# Reading a Nanobody Interface on a PIN Domain

The starting design is a nanobody (VHH) that sits against a largely helical face of its target, a PIN domain-containing protein from Alphaproteobacteria. Every structure and binding outcome here comes from computation, not measurement.

Target sequence: MTTFIDSNVLIAILKKTEKIHDWAVKELEACKKEGPAVISDVVYSEVSVSLEDVEKVNAFISELGLERYPNNNDDAMFRAGRAHLQYRKNKGERTGTLPDFFIGAIAEVEDAPVMTNDVGRFKTYFPNVRLITPP

Starting nanobody: EVQLLESGGGEVQPGGSLRLSCAASGFTGIIAIMSWYRQAPGKQREWVSTILSLGITMYAESVKGRFTISRDNAKNTLYLQMSSLRAEDTAVYYCAAVIDREDRPLLHYYWGQGTLVTVKP

Residues are numbered sequentially along each chain, not by an antibody scheme. The nanobody's CDR1 loop meets target Leu14, Lys16 and Phe60. CDR2 lies along the target helix bearing His21 through Lys32, while CDR3 reaches target Lys15, Ser50, Glu52 and Lys56. Side chains from all three loops and the framework gather around target Glu63.

Each mutant is built on the best nanobody so far, called the baseline, and compared with it. Substitutions carry forward only when a mutant becomes the baseline.

## Mutant 1

Q: Binder Tyr109 lies against target Lys56, Ala59 and Glu63, and hydrogen-bonds to that glutamate. What does Tyr109→Arg do?

A: The mutant is less likely to bind, by the model, and no reliable bound arrangement emerges. Arginine could in principle pair with the glutamate, but it may be a poor replacement for an aromatic ring beside a positively charged lysine.

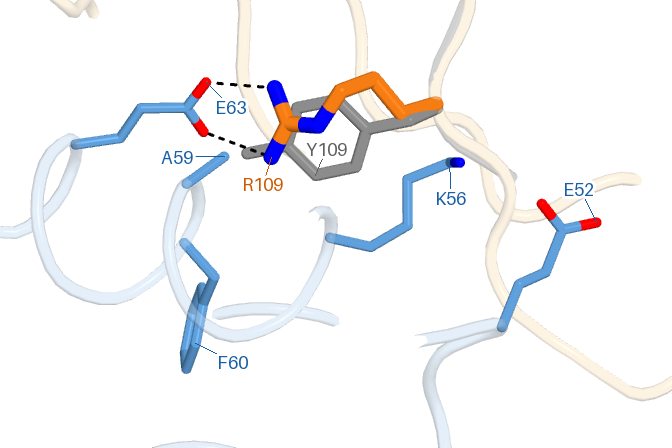
Tyr109→Arg, with the old side chain in gray, the new one in orange, and target Glu52, Lys56, Ala59, Phe60 and Glu63 in blue. Throughout, dashed lines are the polar contacts of just the one model drawn; a bond that most other predictions lack is treated as absent in the text.

## Mutant 2

Q: In CDR2, Leu54 rests on target Asp22 and Lys26. How does Leu54→Asn fare beside these charged neighbors?

A: The predicted effect is negative. The mutant cannot be placed with confidence, so its contacts are unknown. Charged residues also have hydrocarbon portions, which leucine may cover better than a polar amide does.

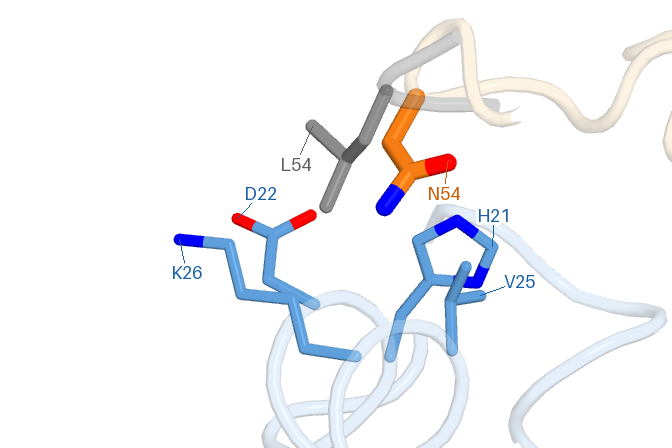
Leu54→Asn beside target His21, Asp22, Val25 and Lys26.

## Mutant 3

Q: Binder Ser53 touches and hydrogen-bonds to target His21, while binder Leu107 leans on target Leu14 and Lys15. What follows from Ser53→Phe with Leu107→Asn?

A: The pair is expected to hurt badly, and the modelled complex is too uncertain to read. Phenylalanine removes a hydroxyl and adds bulk, while asparagine gives up a nonpolar surface. Either or both could be responsible.

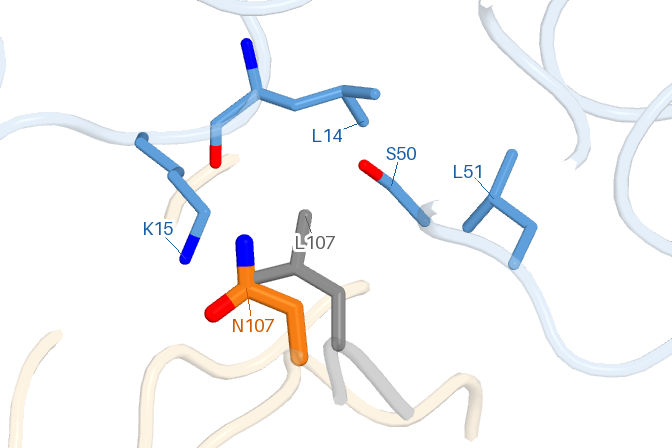
Leu107→Asn, overlaid on the baseline's pose, with target Leu14, Lys15, Ser50 and Leu51.

## Mutant 4

Q: Leu54→Ile puts an isomer in place of the leucine touching target Asp22 and Lys26. Does the difference matter?

A: This mutant is expected to be a weaker binder, and it has no dependable placement on the target. Isoleucine is also hydrophobic but branches closer to the backbone, which suggests that shape matters here.

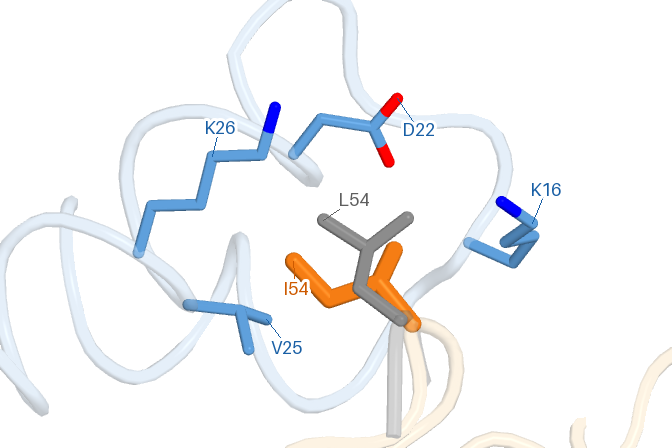
Leu54→Ile among target Lys16, Asp22, Val25 and Lys26.

## Mutant 5

Q: Met58 in CDR2 lies across target Lys32 and Leu64. What happens with Met58→Asn?

A: The mutant is far more likely to bind, by the model, and becomes the baseline. Asn58 hydrogen-bonds to target Lys32 and to the backbone of target Glu63. These polar partners probably suit a short amide better than a flexible, nonpolar methionine.

Elsewhere, binder Ser53 now touches target Lys16, and binder Tyr109 gains a hydrogen bond to the backbone of target Phe60. Binder Tyr37 stops packing against target Glu63 but keeps its hydrogen bond.

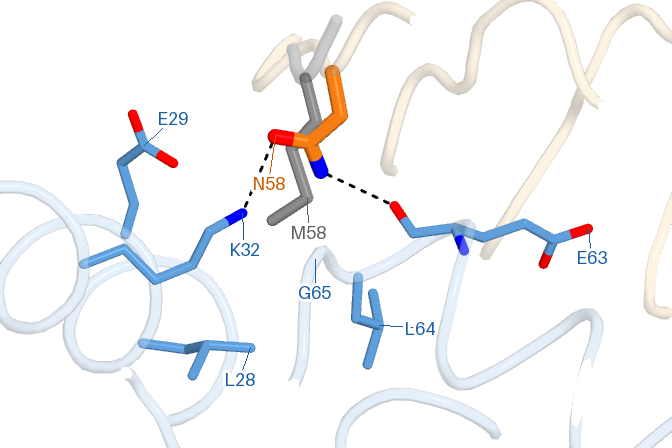
Met58→Asn with target Glu29, Lys32, Glu63 and Leu64.

## Mutant 6

Q: Binder Leu54 now covers target Asp22, Val25 and Lys26. Binder Leu107 touches target Leu14 and Lys15 and shares a backbone hydrogen bond with target Ser50. What about Leu54→Tyr with Leu107→Asn?

A: The predicted effect is strongly negative. Tyr54 touches and hydrogen-bonds to target Asp22 but leaves Val25 and Lys26. Asn107 keeps the backbone link and trades its packing for a hydrogen bond to the backbone of target Leu14. The new bonds apparently fail to repay the lost nonpolar contact, though the cost cannot be divided between the substitutions.

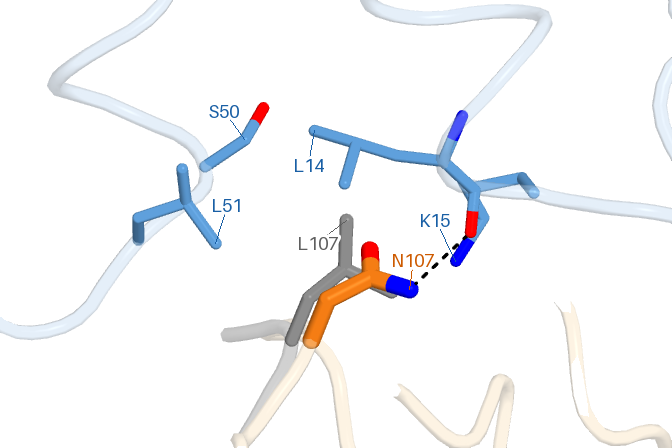
Leu107→Asn near target Leu14, Lys15, Ser50 and Leu51.

## Mutant 7

Q: Val98 in CDR3 grazes target Leu14. How does Val98→Leu change the prediction?

A: It is expected to help, and Leu98 joins Asn58 in the baseline. The longer side chain reaches target Leu51, a hydrophobic contact that may help seat CDR3. In that loop, Asp100 gains a salt bridge with target Lys15, and Tyr109 gains a backbone hydrogen bond to target Glu52. In CDR2, Ser53 shifts its packing from target Lys16 to His21, and Leu52 loses touch with target Leu64.

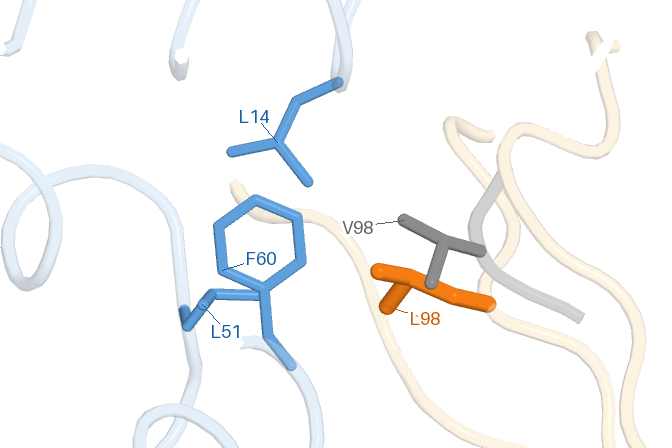
Val98→Leu with target Leu14, Leu51 and Phe60.

## Mutant 8

Q: Binder Ile30 contacts target Lys16, and binder Leu52 contacts target Val25. What comes of Ile30→Ser with Leu52→Ile?

A: The result is expected to be a stronger binder, and both substitutions enter the baseline. Ser30 still meets the lysine, while Ile52 spans target Val25 and Leu64. A better fit to that hydrophobic patch is plausible, but neither substitution is tested alone, so the credit belongs to the pair.

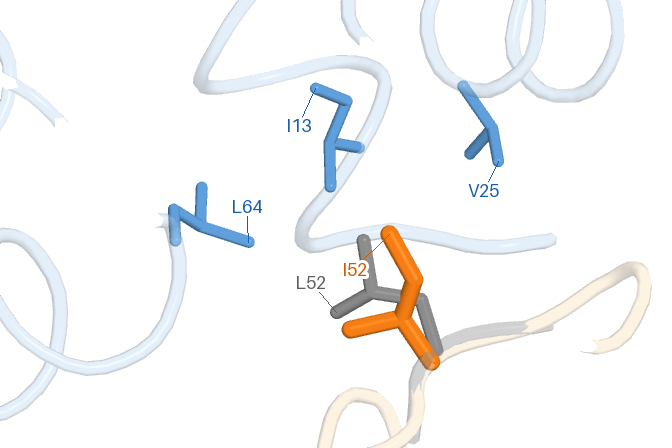
Leu52→Ile beside target Ile13, Val25 and Leu64.

## Mutant 9

Q: With binder Leu54 lying over target Asp22, Val25 and Lys26, what is the effect of Leu54→His?

A: By the model, binding becomes less likely. His54 makes no lasting contact with the target, although binder Ile33 picks up target Leu64. As the asparagine and isoleucine mutants also suggest, this surface seems to prefer leucine's combination of shape and nonpolar character.

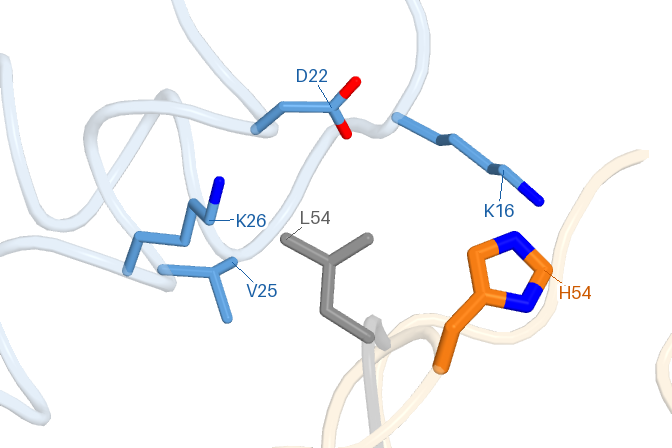
Leu54→His with target Lys16, Asp22, Val25 and Lys26.

## Mutant 10

Q: In CDR1, Ile33 sits against target Phe60, and Ser35 hydrogen-bonds to target Glu63. How do Ile33→Leu and Ser35→Phe fare together?

A: This is expected to be a much weaker binder. Leu33 still meets the phenylalanine, while Phe35 presses against the glutamate with no hydrogen bond. Binder Thr50 loses target Glu63, binder Leu54 loses target Val25, and binder Tyr109 loses its backbone bond to target Glu52. Crowding a carboxylate with a nonpolar ring is a likely cost, though Leu33 may contribute.

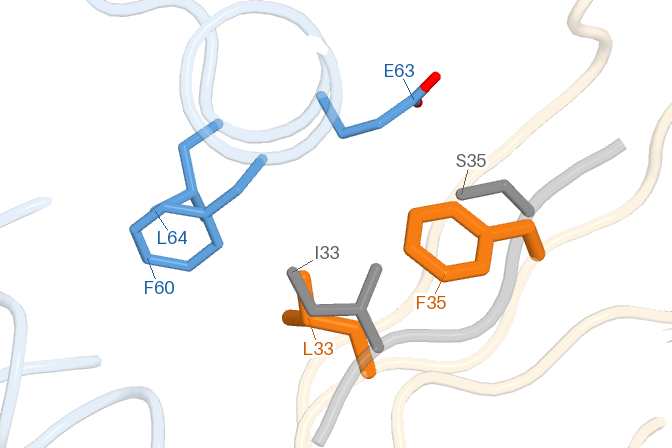
Ile33→Leu and Ser35→Phe with target Phe60, Glu63 and Leu64.

## Mutant 11

Q: Binder Thr57 has no consistent partner on the target, while binder Asp100 forms a salt bridge with target Lys15. What do Thr57→Ser and Asp100→Lys do?

A: They are expected to hurt a great deal. Ser57 only brushes target Glu29, and Lys100 holds no stable contact. The nanobody shifts, separating its Ser30 from target Lys16 and its Leu54 from target Lys26. Reversing the charge opposite a lysine is the likelier cause, although this mutant does not isolate it.

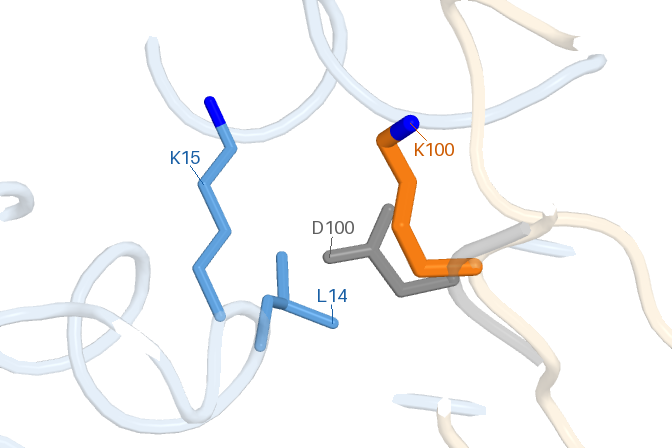
Asp100→Lys with target Leu14 and Lys15.

## Mutant 12

Q: Ile33→Glu replaces the binder side chain resting on target Phe60. Which way does the prediction move?

A: The mutant is far less likely to bind, by the model, and yields no trustworthy complex. A carboxylate here would probably have to shed water against an aromatic ring, close to the like charge of target Glu63.

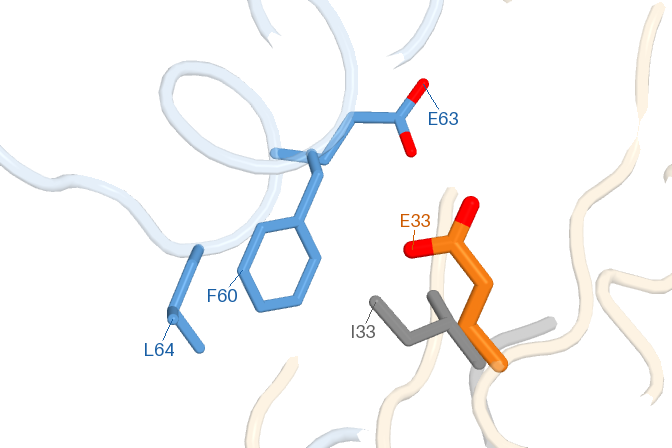
Ile33→Glu near target Phe60, Glu63 and Leu64.

## Mutant 13

Q: Binder Asp100 pairs with target Lys15. What happens with Asp100→Asn, a neutral side chain of similar size?

A: The predicted effect is large and negative. Asn100 only skims target Leu14 and Lys15, and the salt bridge is gone. Because the shape hardly changes, the negative charge appears to be what matters, which also fits the lysine result.

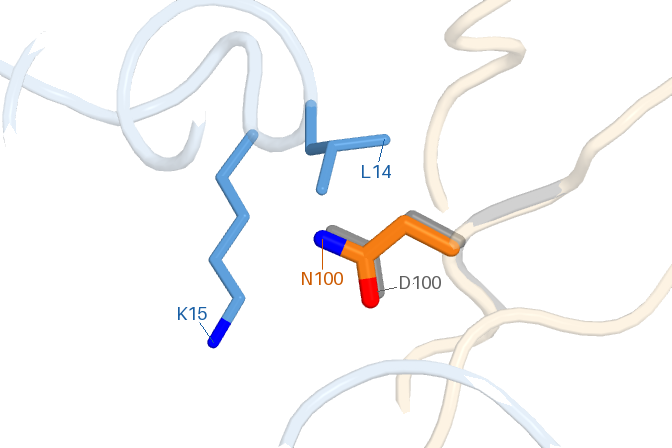
Asp100→Asn beside target Leu14 and Lys15.

## Mutant 14

Q: Binder Thr57 makes no regular target contact. Binder Tyr109 lies on target Lys56, Ala59 and Glu63, with hydrogen bonds to Glu63, the Phe60 backbone and, through its own backbone, Glu52. What about Thr57→His with Tyr109→Val?

A: A much weaker binder is expected. His57 finds no steady partner, and Val109 keeps only target Lys56 and the backbone bond to target Glu52. Binder Thr50 gains a hydrogen bond to target Glu63, while binder Leu54 loses target Lys26. Losing tyrosine's reach and hydroxyl probably dominates, though a cost from His57 cannot be excluded.

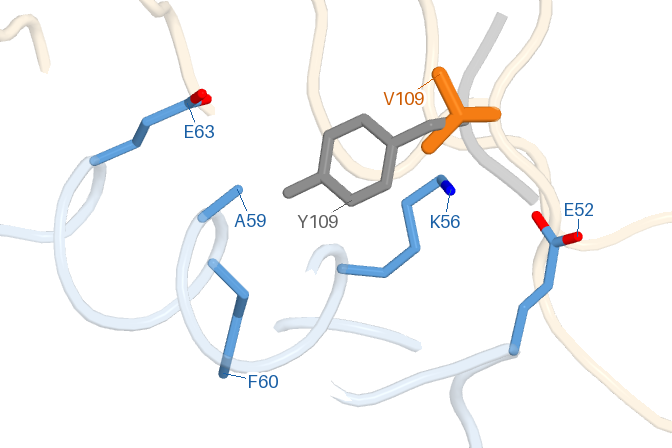
Tyr109→Val with target Glu52, Lys56, Ala59, Phe60 and Glu63.

## Mutant 15

Q: Leu106 in CDR3 touches target Ser50. How does Leu106→Glu turn out?

A: It is expected to hurt severely. Glu106 touches target Ser50 and Leu51, binder Leu98 gains target Leu14, and binder Ser30 loses target Lys16. These contacts do not explain so large an effect. One possibility is that a negative charge is unwelcome near target Leu51 and Glu52.

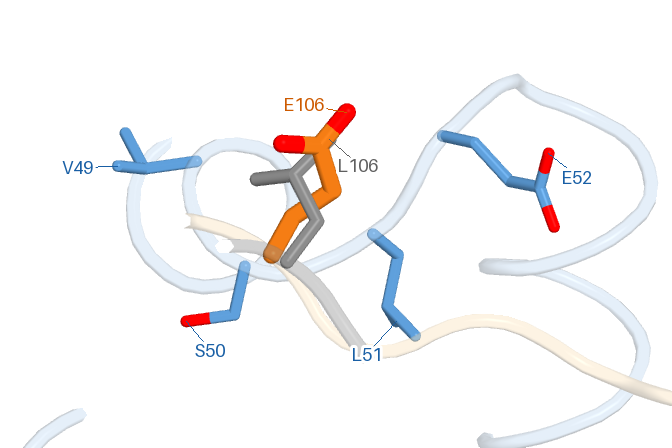
Leu106→Glu alongside target Val49, Ser50, Leu51 and Glu52.

## Mutant 16

Q: Binder Ile56 meets target Val25 and Glu29, and binder Leu98 meets target Leu51. What results from Ile56→Val with Leu98→Val?

A: Together they have a negative predicted effect. Val56 keeps the same partners, but Val98 merely grazes target Leu14, and the salt bridge from binder Asp100 to target Lys15 disappears. Binder Arg71 also approaches the like charge of target Lys16. Binder Asn58 gains a hydrogen bond to target Lys32, and binder Leu107 gains contact with Lys15, apparently without compensating. Since this undoes Mutant 7, shortening residue 98 is the likely cause.

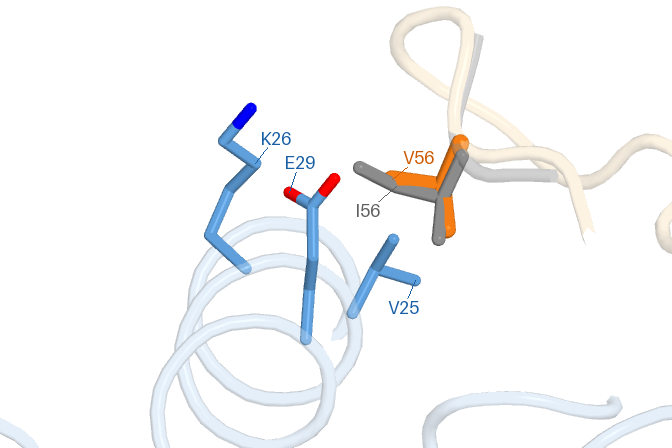
Ile56→Val with target Val25, Lys26 and Glu29.

## Mutant 17

Q: Binder Ser35 and Tyr109 both hydrogen-bond to target Glu63, and the tyrosine also engages target Glu52, Lys56, Ala59 and Phe60. What do Ser35→Asn and Tyr109→Asn bring?

A: Binding is much less likely, by the model, which settles on no convincing arrangement. Asparagine can donate hydrogen bonds, but it is longer than serine and shorter than tyrosine, so the geometry may be unsuitable at either position.

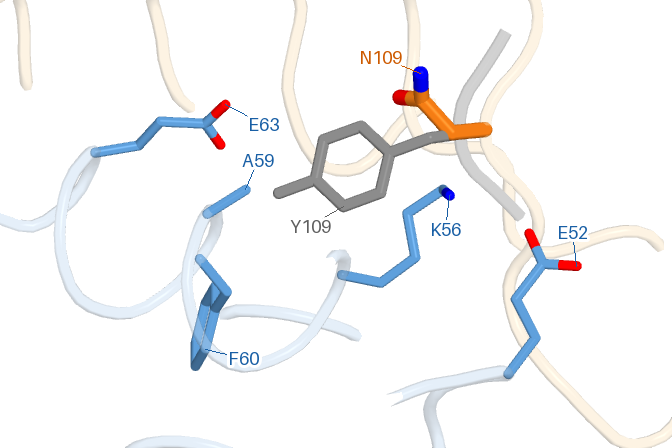
Tyr109→Asn among target Glu52, Lys56, Ala59, Phe60 and Glu63.

## The final design and what the target wants

The best design is Mutant 8, carrying Ile30→Ser, Leu52→Ile, Met58→Asn and Val98→Leu. It is expected to be a much stronger binder than the start, and its interface is predicted with confidence.

Final nanobody: EVQLLESGGGEVQPGGSLRLSCAASGFTGSIAIMSWYRQAPGKQREWVSTIISLGITNYAESVKGRFTISRDNAKNTLYLQMSSLRAEDTAVYYCAALIDREDRPLLHYYWGQGTLVTVKP

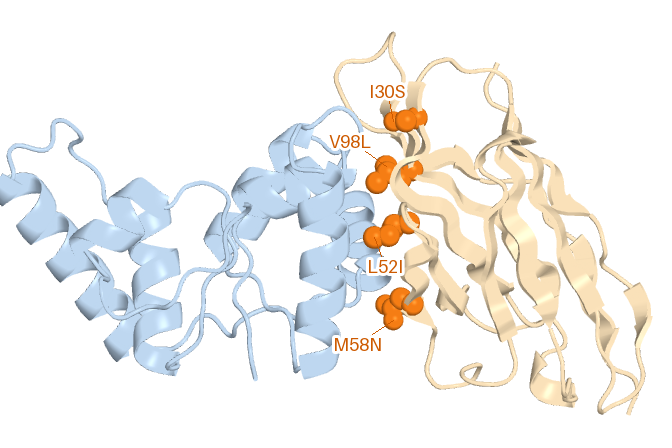
The final complex, with the target in pale blue, the binder in pale orange, and side chains that differ from the start as orange spheres.

The predictions favor well-placed polar partners. Target Glu63 takes hydrogen bonds from binder Ser35, Tyr37 and Tyr109, and through its backbone from binder Asn58, with binder Trp47 and Thr50 packed alongside. Tyr109 also lays its ring along that helix. Opposite target Lys15, the preference is for the negative charge of binder Asp100.

Around these, the predictions favor aliphatic side chains of suitable length and branching: binder Ile33 on target Phe60, binder Leu54 across target Asp22, Val25 and Lys26, and binder Leu98 reaching target Leu51. Ile52 and Ser30 in the binder are supported as a pair, and its Leu107 only by double mutants.

They disfavor glutamate at binder positions 33 and 106, loss of the charge at 100, replacement of Tyr109, and even a close substitute for Leu54. Larger side chains at binder positions 35 and 53 also look risky, though each is seen only alongside another substitution.